# Mutating an antibody Fv against a bacterial Killer protein

Target, bacterial Killer protein: MSIRSFASKATETLFRTGRHKDFSGIAKVAVRKLDMLEAATVLQDLRSPPANHLEALKGDRAGQHSIRINDQFRICFIWGSSGPEQVEIVDYH

Starting Fv, numbered sequentially along each chain: VH: EVQLVQSGAEVKKPGASVKVSCKASGYIFKNLVIHWVRQAPGQGLEWIGGILPGKGSTYYRRKFQGRVTMTADTSTSTVYMELSSLRSEDTAVYYCARPPDDPNDDYTYFAYWGQGTLVTVSS VL: DVQVTQSPSSLSASVGDRVTITCRSSQSSYLLSRSLDLSWYLHKPGKAPQLLIYDASNRASGVPDRFSGSGSGTDFTLTISSLQPEDFATYYCLQYYLTIFTFGQGTKVEIK

Predicted structure:
């Protein structure tokens, strides 16, 4: 299901162009993970590959999920009825 | 150094199951997906699926869903691939493989391979 | 179901020849059109496959510079600039797309 919205302009730019200065070191992997979000039909599709570490978030991000890019970066999103919403690359560092 | 050492050749009858092992060393076993790939005689390579040993999370090519089970034993750093309801078409060399160590979790290719395990299914 | 087709399926060549192998995906998604997630492997009977090229164009450690890769999206090329005796083998491309790994059917390079 297509991504419905982004929570950051930088993430949207990376997804649409394949590049953004804030994400130059992770761009290839981040785009691949964003493509997984774009293509997923149910939330459980994102459990594959297992290295995604699909996780429901808590606290300030309750109601969101994340998939892992590396030890520092994750992609956070809301799994909406029409597709992923508020998609954002987040630095967990 | 990374090593993947597989169990020995197996001969099975149609309808049986086979369980192939892959013992890993030289890296942190829990953190990297181990993949399984096979090659039937006269055929190309075919990806079966993979397992993340630390969580036991698996994913399989749809063709094998329901017949393949992958497990891991972290105490022995060993993964297992079990294929059930064997047919003659399952005769193949089975390989375990894993990606390189990559801090960005970029796991789109297989850098290290086991030696292969011949599984023969015959009446 | 994604199909990945290599061309040619086999070829005969002599030591010193330039060899070109192509890999094409049946998938036509616009997301695939920007992908570099293709790798090349050498496979000899009785041996495990050996990684040659990753991310379309990067040589794996220890792979001689006569091997090069290029392409993106649905069309990729492996080139051997000057074929050596040890290069007679079957070559496979591997595409990763949306969680799925798909090998090409292979290209057998035989001595002429």
């Amino acid at each position: 299901m297509s991504i419905r919205s982004f929570a950051s302009k930088a993430t949207e730019t990376l997804f649409r162009t394949g590049r953004h200065k804030d994400f130059s070191g992770i761009a290839k992997v981040a785009v691949r993970k964003l493509d997984m979000l774009e293509a997923a039909t149910v939330l459980q599709d994102l459990r594959s590959p297992p290295a995604n570490h699909l996780e429901a978030l808590k606290g300030d991000r309750a109601g969101q999920h994340s998939i892992r890019i590396n030890d520092q970066f994750r992609i956070c999103f809301i799994w909406g009825s029409s597709g992923p919403e508020q998609v954002e690359i987040v630095d967990y560092h | 150094e990374v090593q993947l050492v597989q169990s020995g050749a197996e001969v099975k009858k149609p309808g049986a199951s086979v369980k192939v092992s892959c013992k890993a060393s030289g890296y942190i076993f829990k953190n990297l997906v181990i993949h399984w790939v096979r090659q039937a005689p006269g055929q190309g390579l075919e990806w079966i699926g993979g397992i993340l040993p630390g969580k036991g999370s698996t994913y399989y090519r749809r063709k094998f869903q329901g017949r393949v089970t992958m497990t891991a034993d972290t105490s022995t750093s060993t993964v297992y691939m079990e294929l059930s309801s064997l047919r003659s078409e399952d005769t193949a060399v089975y390989y375990c493989a894993r990606p390189p160590d990559d801090p960005n979790d970029d796991y789109t290719y297989f850098a290290y391979w086991g030696q292969g395990t011949l599984v023969t299914v015959s009446s | 179901d994604v199909q990945v087709t290599q061309s040619p399926s086999s070829l005969s060549a002599s030591v010193g020849d330039r060899v070109t192998i192509t890999c094409r995906s049946s998938q036509s998604s616009y997301l695939l059109s920007r992908s570099l997630d293709l790798s090349w492997y050498l496979h000899k009977p009785g041996k495990a496959p050996q990684l040659l090229i990753y991310d379309a164009s990067n040589r794996a450690s220890g792979v001689p510079d006569r091997f090069s890769g290029s392409g993106s999206g649905t069309d990729f090329t492996l080139t051997i600039s000057s074929l050596q005796p040890e290069d007679f083998a079957t070559y496979y491309c591997l595409q990763y797309y949306l969680t799925i790994f798909t090998f090409g059917q292979g290209t057998k390079v035989e001595i002429k």

All structures and binding effects here are predictions rather than measurements, and they may be mistaken.

## Trial 1: VH Y107F, VL L31K

The starting design is the first incumbent, the best design so far. VH Y107F removes a hydroxyl from a tyrosine with no lasting target contact, and VL L31K replaces a leucine resting against target Asp35 and Glu38. The predicted effect is neutral, and neither mutation is kept.

VH Phe107 meets target Ala51, while VL Lys31 still touches Asp35 and forms a salt bridge with Glu38. The cost of stripping water from those charges may cancel the benefit of pairing them.

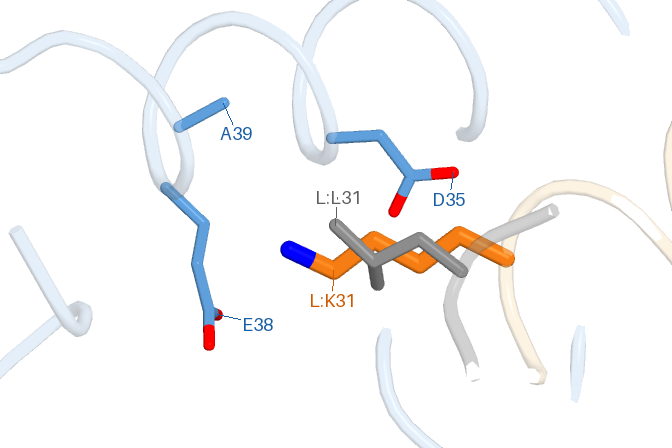
VL L31K, with the old side chain in gray, the new one in orange, and target Asp35, Glu38 and Ala39 in blue. These views use one predicted model apiece and draw its polar contacts as dashes; the text counts only contacts that most of the models share.

## Trial 2: VH N31R, VL T99S

VH N31R lengthens and charges a residue with no steady partner. VL T99S takes a methyl group from a threonine lying against target Ser48 and Pro49. The predicted effect is strongly positive, and this design becomes the incumbent.

VH Arg31 forms a salt bridge with target Asp71, despite the nearby positive charge of target Arg68, and VL Ser99 keeps the threonine's contacts. Elsewhere, VH Asp105 gains contact with target Asn70, and VH Lys55 loses its hydrogen bond to target His53. The new charge pair plausibly helps, but neither mutation is tested alone.

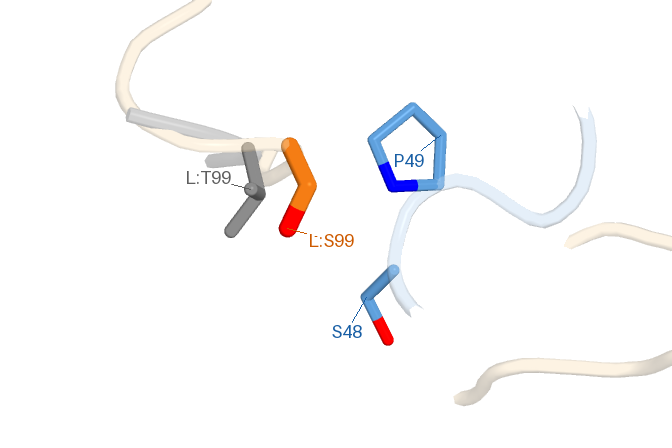
VL T99S beside target Ser48 and Pro49.

## Trial 3: VH Y107N, VL L98Y

VH Y107N shrinks a tyrosine that now touches target Ala51, while VL L98Y enlarges a leucine seated on target Met36 and Ala39. Together they have a strongly negative predicted effect, so the incumbent stays.

VH Asn107 loses its target contact, as do VH Tyr59 with target Pro49 and VH Asp105 with target Asn70. VL Tyr98 retains the leucine's partners. Lost VH packing may be responsible, though the larger VL ring could also fit poorly.

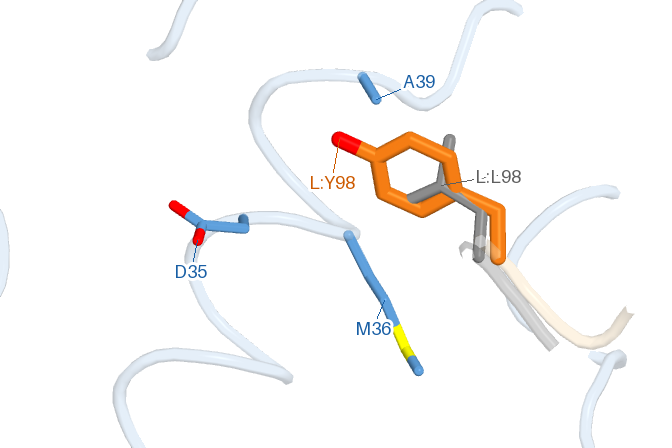
VL L98Y with target Asp35, Met36 and Ala39.

## Trial 4: VH S57T, Y59F, D106E

VH S57T and Y59F alter residues touching target Pro50, with the tyrosine also reaching Pro49. VH D106E extends an aspartate that pairs with target Lys28 and Arg32 and touches Val29. The predicted effect is negative, and all three are dropped.

VH Thr57 and Glu106 keep the same partners, while VH Phe59 retains only Pro50. Reduced coverage of the target's proline loop may matter, but the contacts explain little.

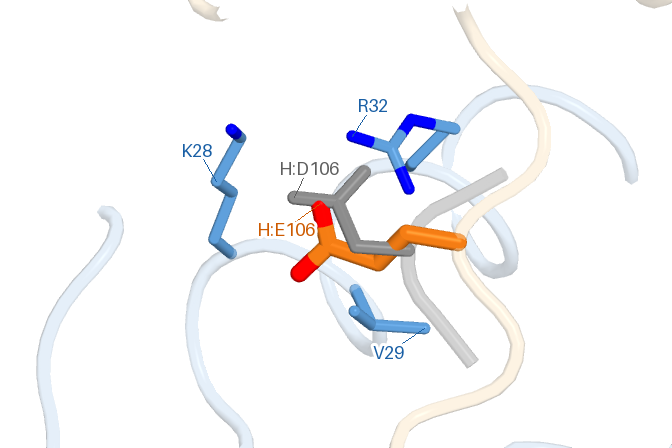
VH D106E with target Lys28, Val29 and Arg32.

## Trial 5: VH R31H, VL D37N

VH R31H replaces the arginine paired with target Asp71, and VL D37N neutralizes an aspartate paired with target Arg32. The result is a large negative predicted effect, leaving the incumbent in place.

VH His31 has no stable contact, and VL Asn37 only grazes Arg32. VH Asp105 also loses target Arg68 and Asn70, while VH Asp106 trades target Lys28 for Lys33. Weaker charge pairing across both chains is the likely cause.

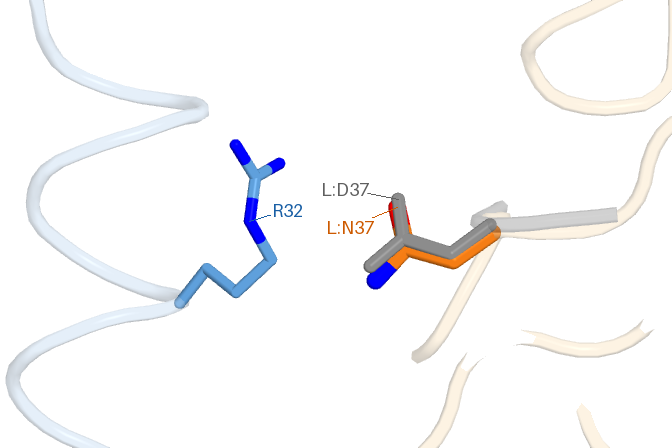
VL D37N beside target Arg32.

## Trial 6: VL D37G, S99D

VL D37G deletes the side chain bridging to target Arg32, and VL S99D puts a charge where serine meets target Ser48 and Pro49. Their predicted effect is strongly negative, and neither carries forward.

The Fv adopts a different pose, with VL Gly37 out of steady contact and VL Asp99 paired with target Arg47. That new salt bridge apparently cannot make up for the arrangement it replaces.

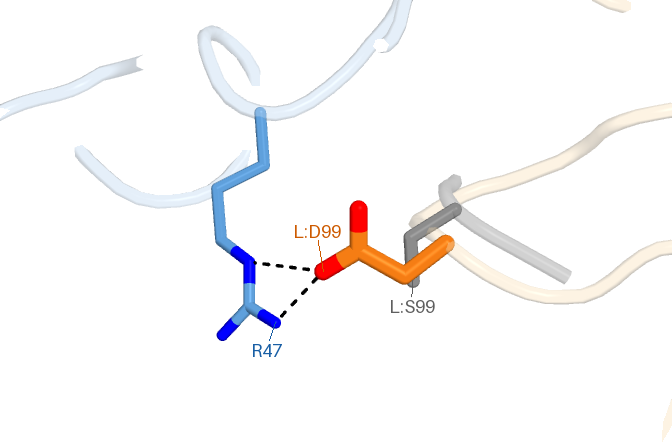
VL S99D and target Arg47, with the old binder overlaid on the new pose.

## Trial 7: VH D105S, D106V, VL S99Q

VH D105S removes an acid that pairs with target Arg68 and touches Asn70. VH D106V removes another that pairs with target Lys28 and Arg32 and touches Val29. VL S99Q lengthens the serine beside target Ser48 and Pro49. The incumbent holds, as the predicted effect is strongly negative.

The Fv cannot be placed reliably, so its new contacts are unknown. Lost attraction to the basic residues and crowding at the loop are both possible causes.

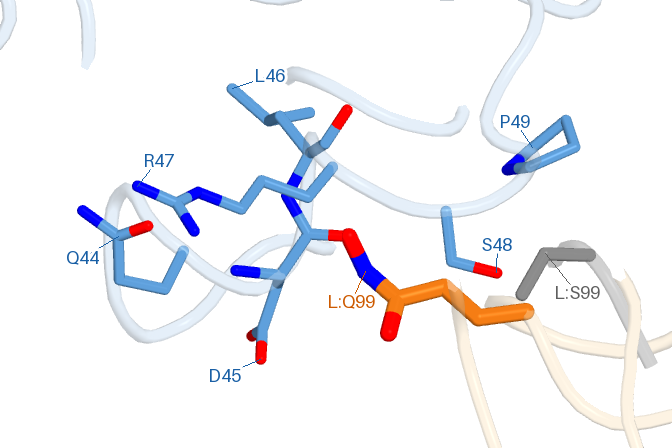
VL S99Q with the target stretch from Gln44 to Pro49.

## Trial 8: VH V33I, S57G, VL Y30P

VH V33I and VL Y30P change residues with no persistent target contact in the incumbent. VH S57G removes a side chain touching target Pro50. The predicted effect is positive, and all three mutations join the incumbent.

VH Ile33 now reaches Pro50, VH Gly57 only brushes it, and VL Pro30 has no steady partner. Isoleucine's extra carbon may cover the nonpolar proline ring better, although the glycine and proline could also help by reshaping their loops.

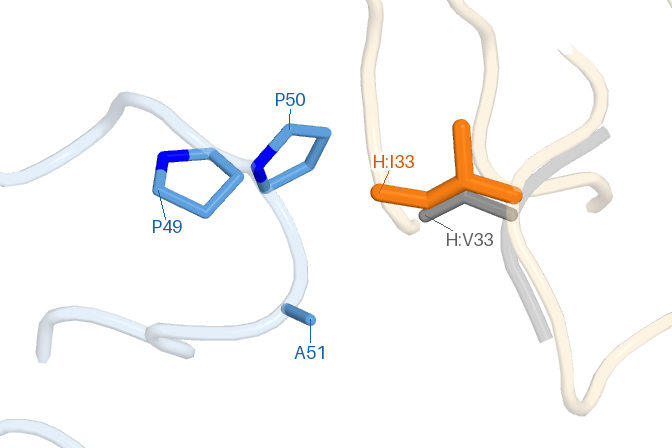
VH V33I with target Pro49, Pro50 and Ala51.

## Trial 9: VH G57R, VL Y96K

VH G57R adds a long basic side chain where glycine skims target Pro50. VL Y96K replaces a ring lying against target Arg32 and Met36. This pair is strongly negative in its predicted effect and is discarded.

No dependable binding geometry emerges. Lysine might be repelled by target Arg32 and cover Met36 poorly, while arginine might crowd the proline loop.

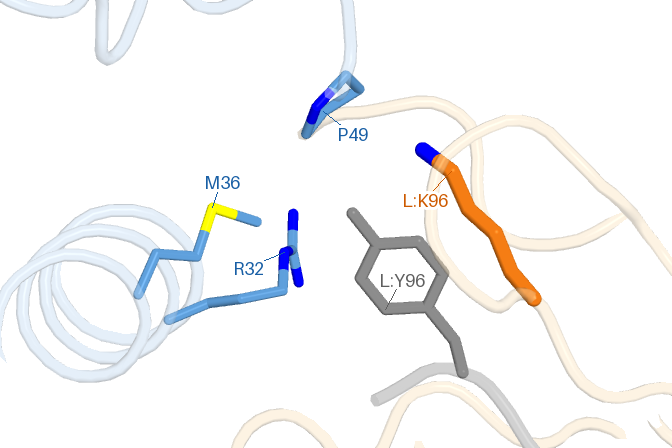
VL Y96K with target Arg32, Met36 and Pro49.

## Trial 10: VL R34W, D55Y

VL R34W replaces an arginine that pairs with target Asp35, touches Val31 and hydrogen-bonds to the Phe15 backbone. VL D55Y replaces the salt-bridge partner of target Lys28. The predicted effect is negative, so the incumbent is unchanged.

VL Trp34 keeps none of those contacts. VL Tyr55 lies along Lys28 and hydrogen-bonds to target Arg32, which seems too little to offset the lost polar interactions.

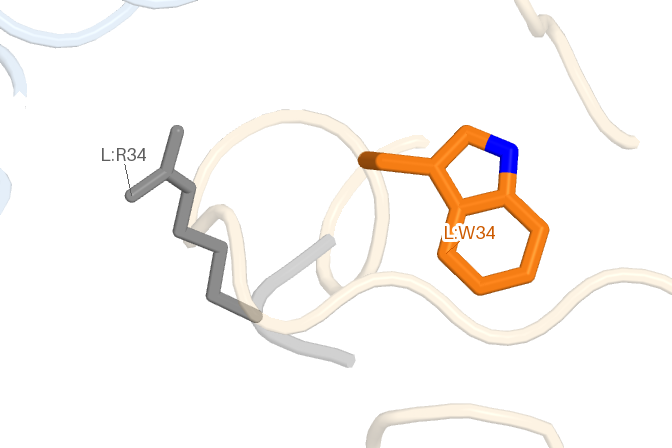
VL R34W, with the old binder overlaid on the new pose and no target residue near enough to draw.

## Trial 11: VH R31L, D106N, VL R34K

VH R31L replaces an arginine that remains near target Arg68 but no longer pairs with Asp71. VH D106N neutralizes a partner of target Arg32, and VL R34K alters the residue engaging target Phe15, Val31 and Asp35. A strongly negative predicted effect follows, and none is kept.

VH Leu31 and VL Lys34 lack stable contacts, while VH Asn106 reduces the salt bridge to a hydrogen bond. Lysine preserves charge, so its lost contacts suggest that VL position 34 needs arginine's reach and branched hydrogen-bonding tip.

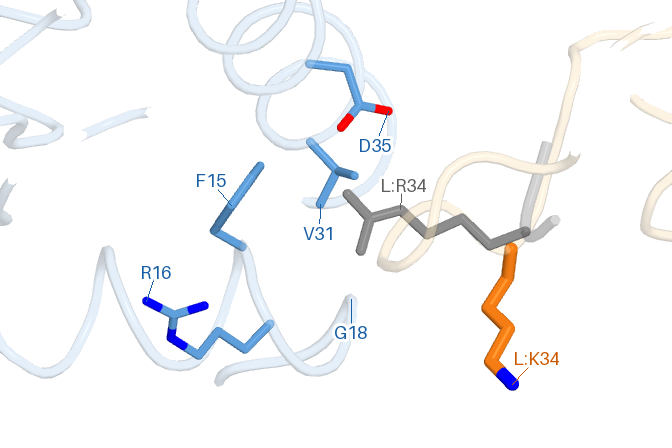
VL R34K with target Phe15, Val31 and Asp35.

## Trial 12: VH N104P, VL Y96F, L98H

VH N104P replaces an asparagine hydrogen-bonded to target Asn70. VL Y96F trims the tyrosine against target Arg32 and Met36, and VL L98H changes the leucine against target Asp35, Met36 and Ala39. In combination, the predicted effect is strongly negative, and the incumbent stands.

VH Pro104 loses the hydrogen bond, VL Phe96 keeps its partners, and VL His98 retains only Ala39. VL Ser99 exchanges contact with target Pro49 for a hydrogen bond to the Ser48 backbone. The lost Asn70 bond and reduced nonpolar packing are plausible causes.

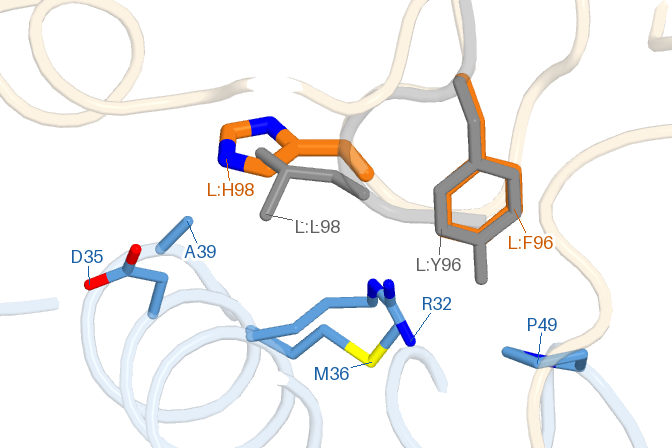
VL Y96F and L98H with target Arg32, Asp35, Met36, Ala39 and Pro49.

## Trial 13: VH G56Y, D106Y, VL D37Y

VH G56Y adds a ring where glycine scarcely reaches target Pro50. VH D106Y and VL D37Y replace the aspartates paired with target Arg32. The predicted effect comes out neutral, and the incumbent is retained.

VH Tyr56 spreads over target Pro50, His53 and Glu55, hydrogen-bonding to the last. VH Tyr106 only skims target Lys28, Val29 and Arg32, whereas VL Tyr37 rests against Lys28 and Arg32. VH Ile33 also gains target Ala51. The added packing may balance the lost salt bridges.

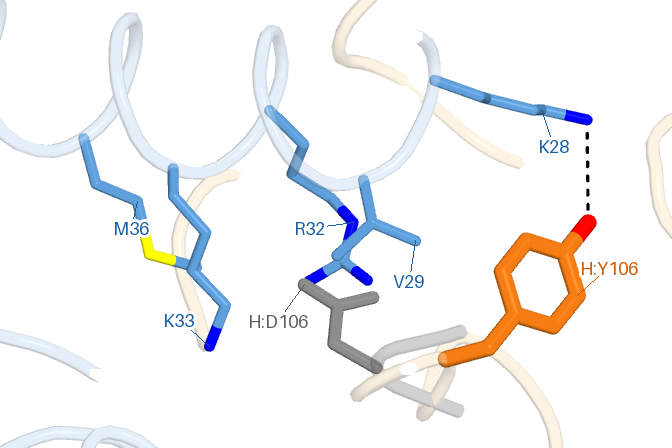
VH D106Y with target Lys28, Val29 and Arg32.

## Trial 14: VH N104H, T108W, VL D55Q

VH N104H changes the hydrogen-bond partner of target Asn70, VH T108W enlarges a threonine touching target Arg32, and VL D55Q neutralizes the acid paired with target Lys28. With a strongly negative predicted effect, the set is dropped.

VH His104 keeps the hydrogen bond and adds target Val29, VH Trp108 touches Lys28 and Arg32, and VH Leu52 gains target Ala51. VL Gln55, however, hardly reaches Lys28. The lost salt bridge, or strain from the bulkier residues, may outweigh the added contact.

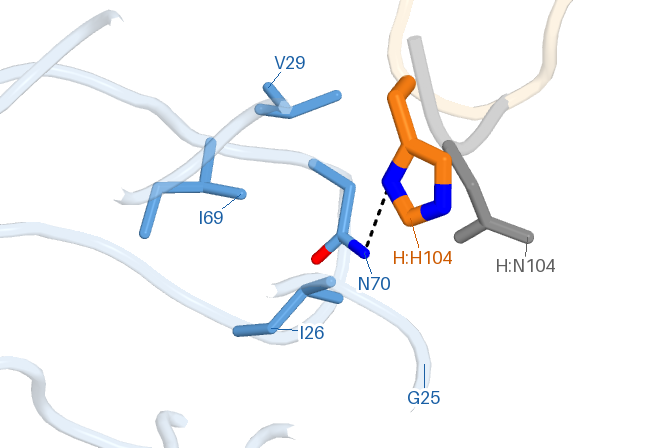
VH N104H with target Val29, Ile69 and Asn70.

## Trial 15: VH I33L, VL L31V

VH I33L reshapes the side chain on target Pro50, and VL L31V shortens the one against target Asp35 and Glu38. The predicted effect is negligible, and neither is adopted.

VH Leu33 still covers Pro50, while VL Val31 keeps only Asp35. Both sites appear to tolerate a similar aliphatic residue.

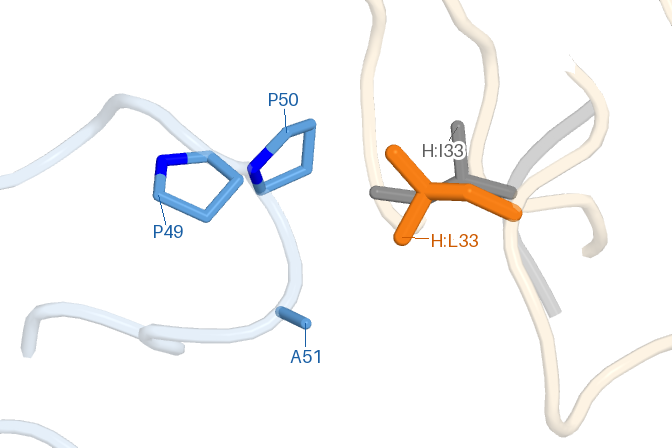
VH I33L with target Pro49, Pro50 and Ala51.

## Trial 16: VH L32A, T58S, VL L36R

VH L32A and VL L36R replace leucines without lasting target contacts, and VH T58S trims a threonine that grazes target Pro50. A neutral predicted effect leaves the incumbent as it is.

None of the new residues steadily engages the target, which probably explains why so little changes.

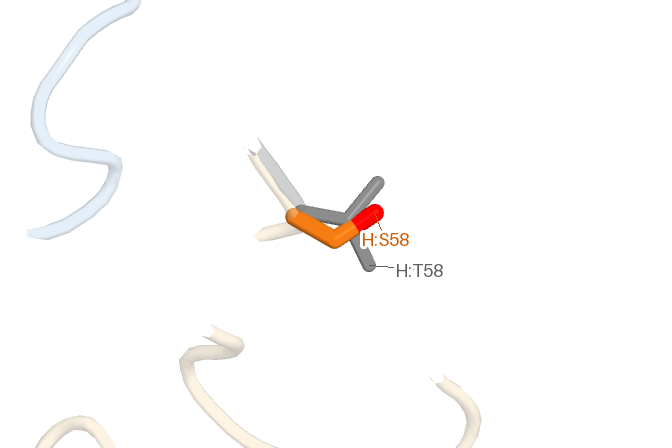
VH T58S, with no target residue close enough to show.

## What the target wants from a binder

The best design overall comes from trial 8 and carries VH N31R, V33I and S57G with VL Y30P and T99S. Relative to the start, the predicted effect is strongly positive, and the interface is modelled with confidence.

Final Fv: VH: EVQLVQSGAEVKKPGASVKVSCKASGYIFKRLIIHWVRQAPGQGLEWIGGILPGKGGTYYRRKFQGRVTMTADTSTSTVYMELSSLRSEDTAVYYCARPPDDPNDDYTYFAYWGQGTLVTVSS VL: DVQVTQSPSSLSASVGDRVTITCRSSQSSPLLSRSLDLSWYLHKPGKAPQLLIYDASNRASGVPDRFSGSGSGTDFTLTISSLQPEDFATYYCLQYYLSIFTFGQGTKVEIK

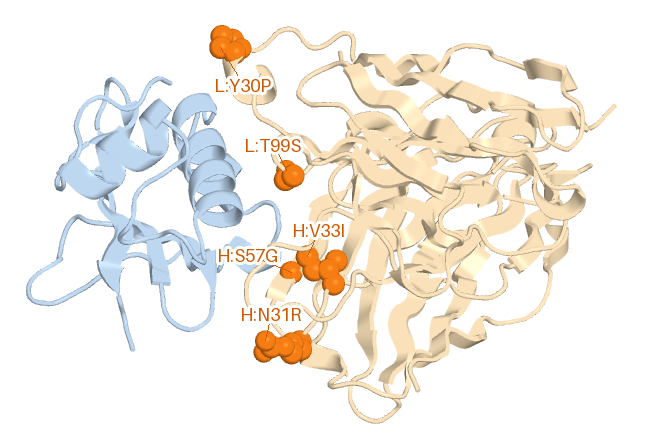
The final complex, with the target in pale blue, the binder in pale orange and side chains changed from the start as orange spheres.

The predictions favor complementary charges along the target helix: VH Asp106 and VL Asp37 for target Arg32, VL Asp55 for target Lys28, and VL Arg34 for target Asp35 and the nearby Phe15 backbone. The acids at Arg32 appear replaceable when tyrosines add packing, though with no net gain.

They also favor nonpolar cover, with aromatic VL Tyr96 and aliphatic VL Leu98 around target Met36. The target's Ser48 to Pro50 loop suits VH Ile33 or Leu33, VH Leu52 and Tyr59, and small residues at VH 57 and VL 99. Near target Arg68 to Asp71, the favored residues are VH Arg31 and the hydrogen-bonding VH Asn104.

The predictions disfavor removing charged partners without compensation, putting polar rings at VL 98, and placing long or charged side chains at VH 57 or VL 99. Every trial combines mutations, so these single-position preferences remain inferences.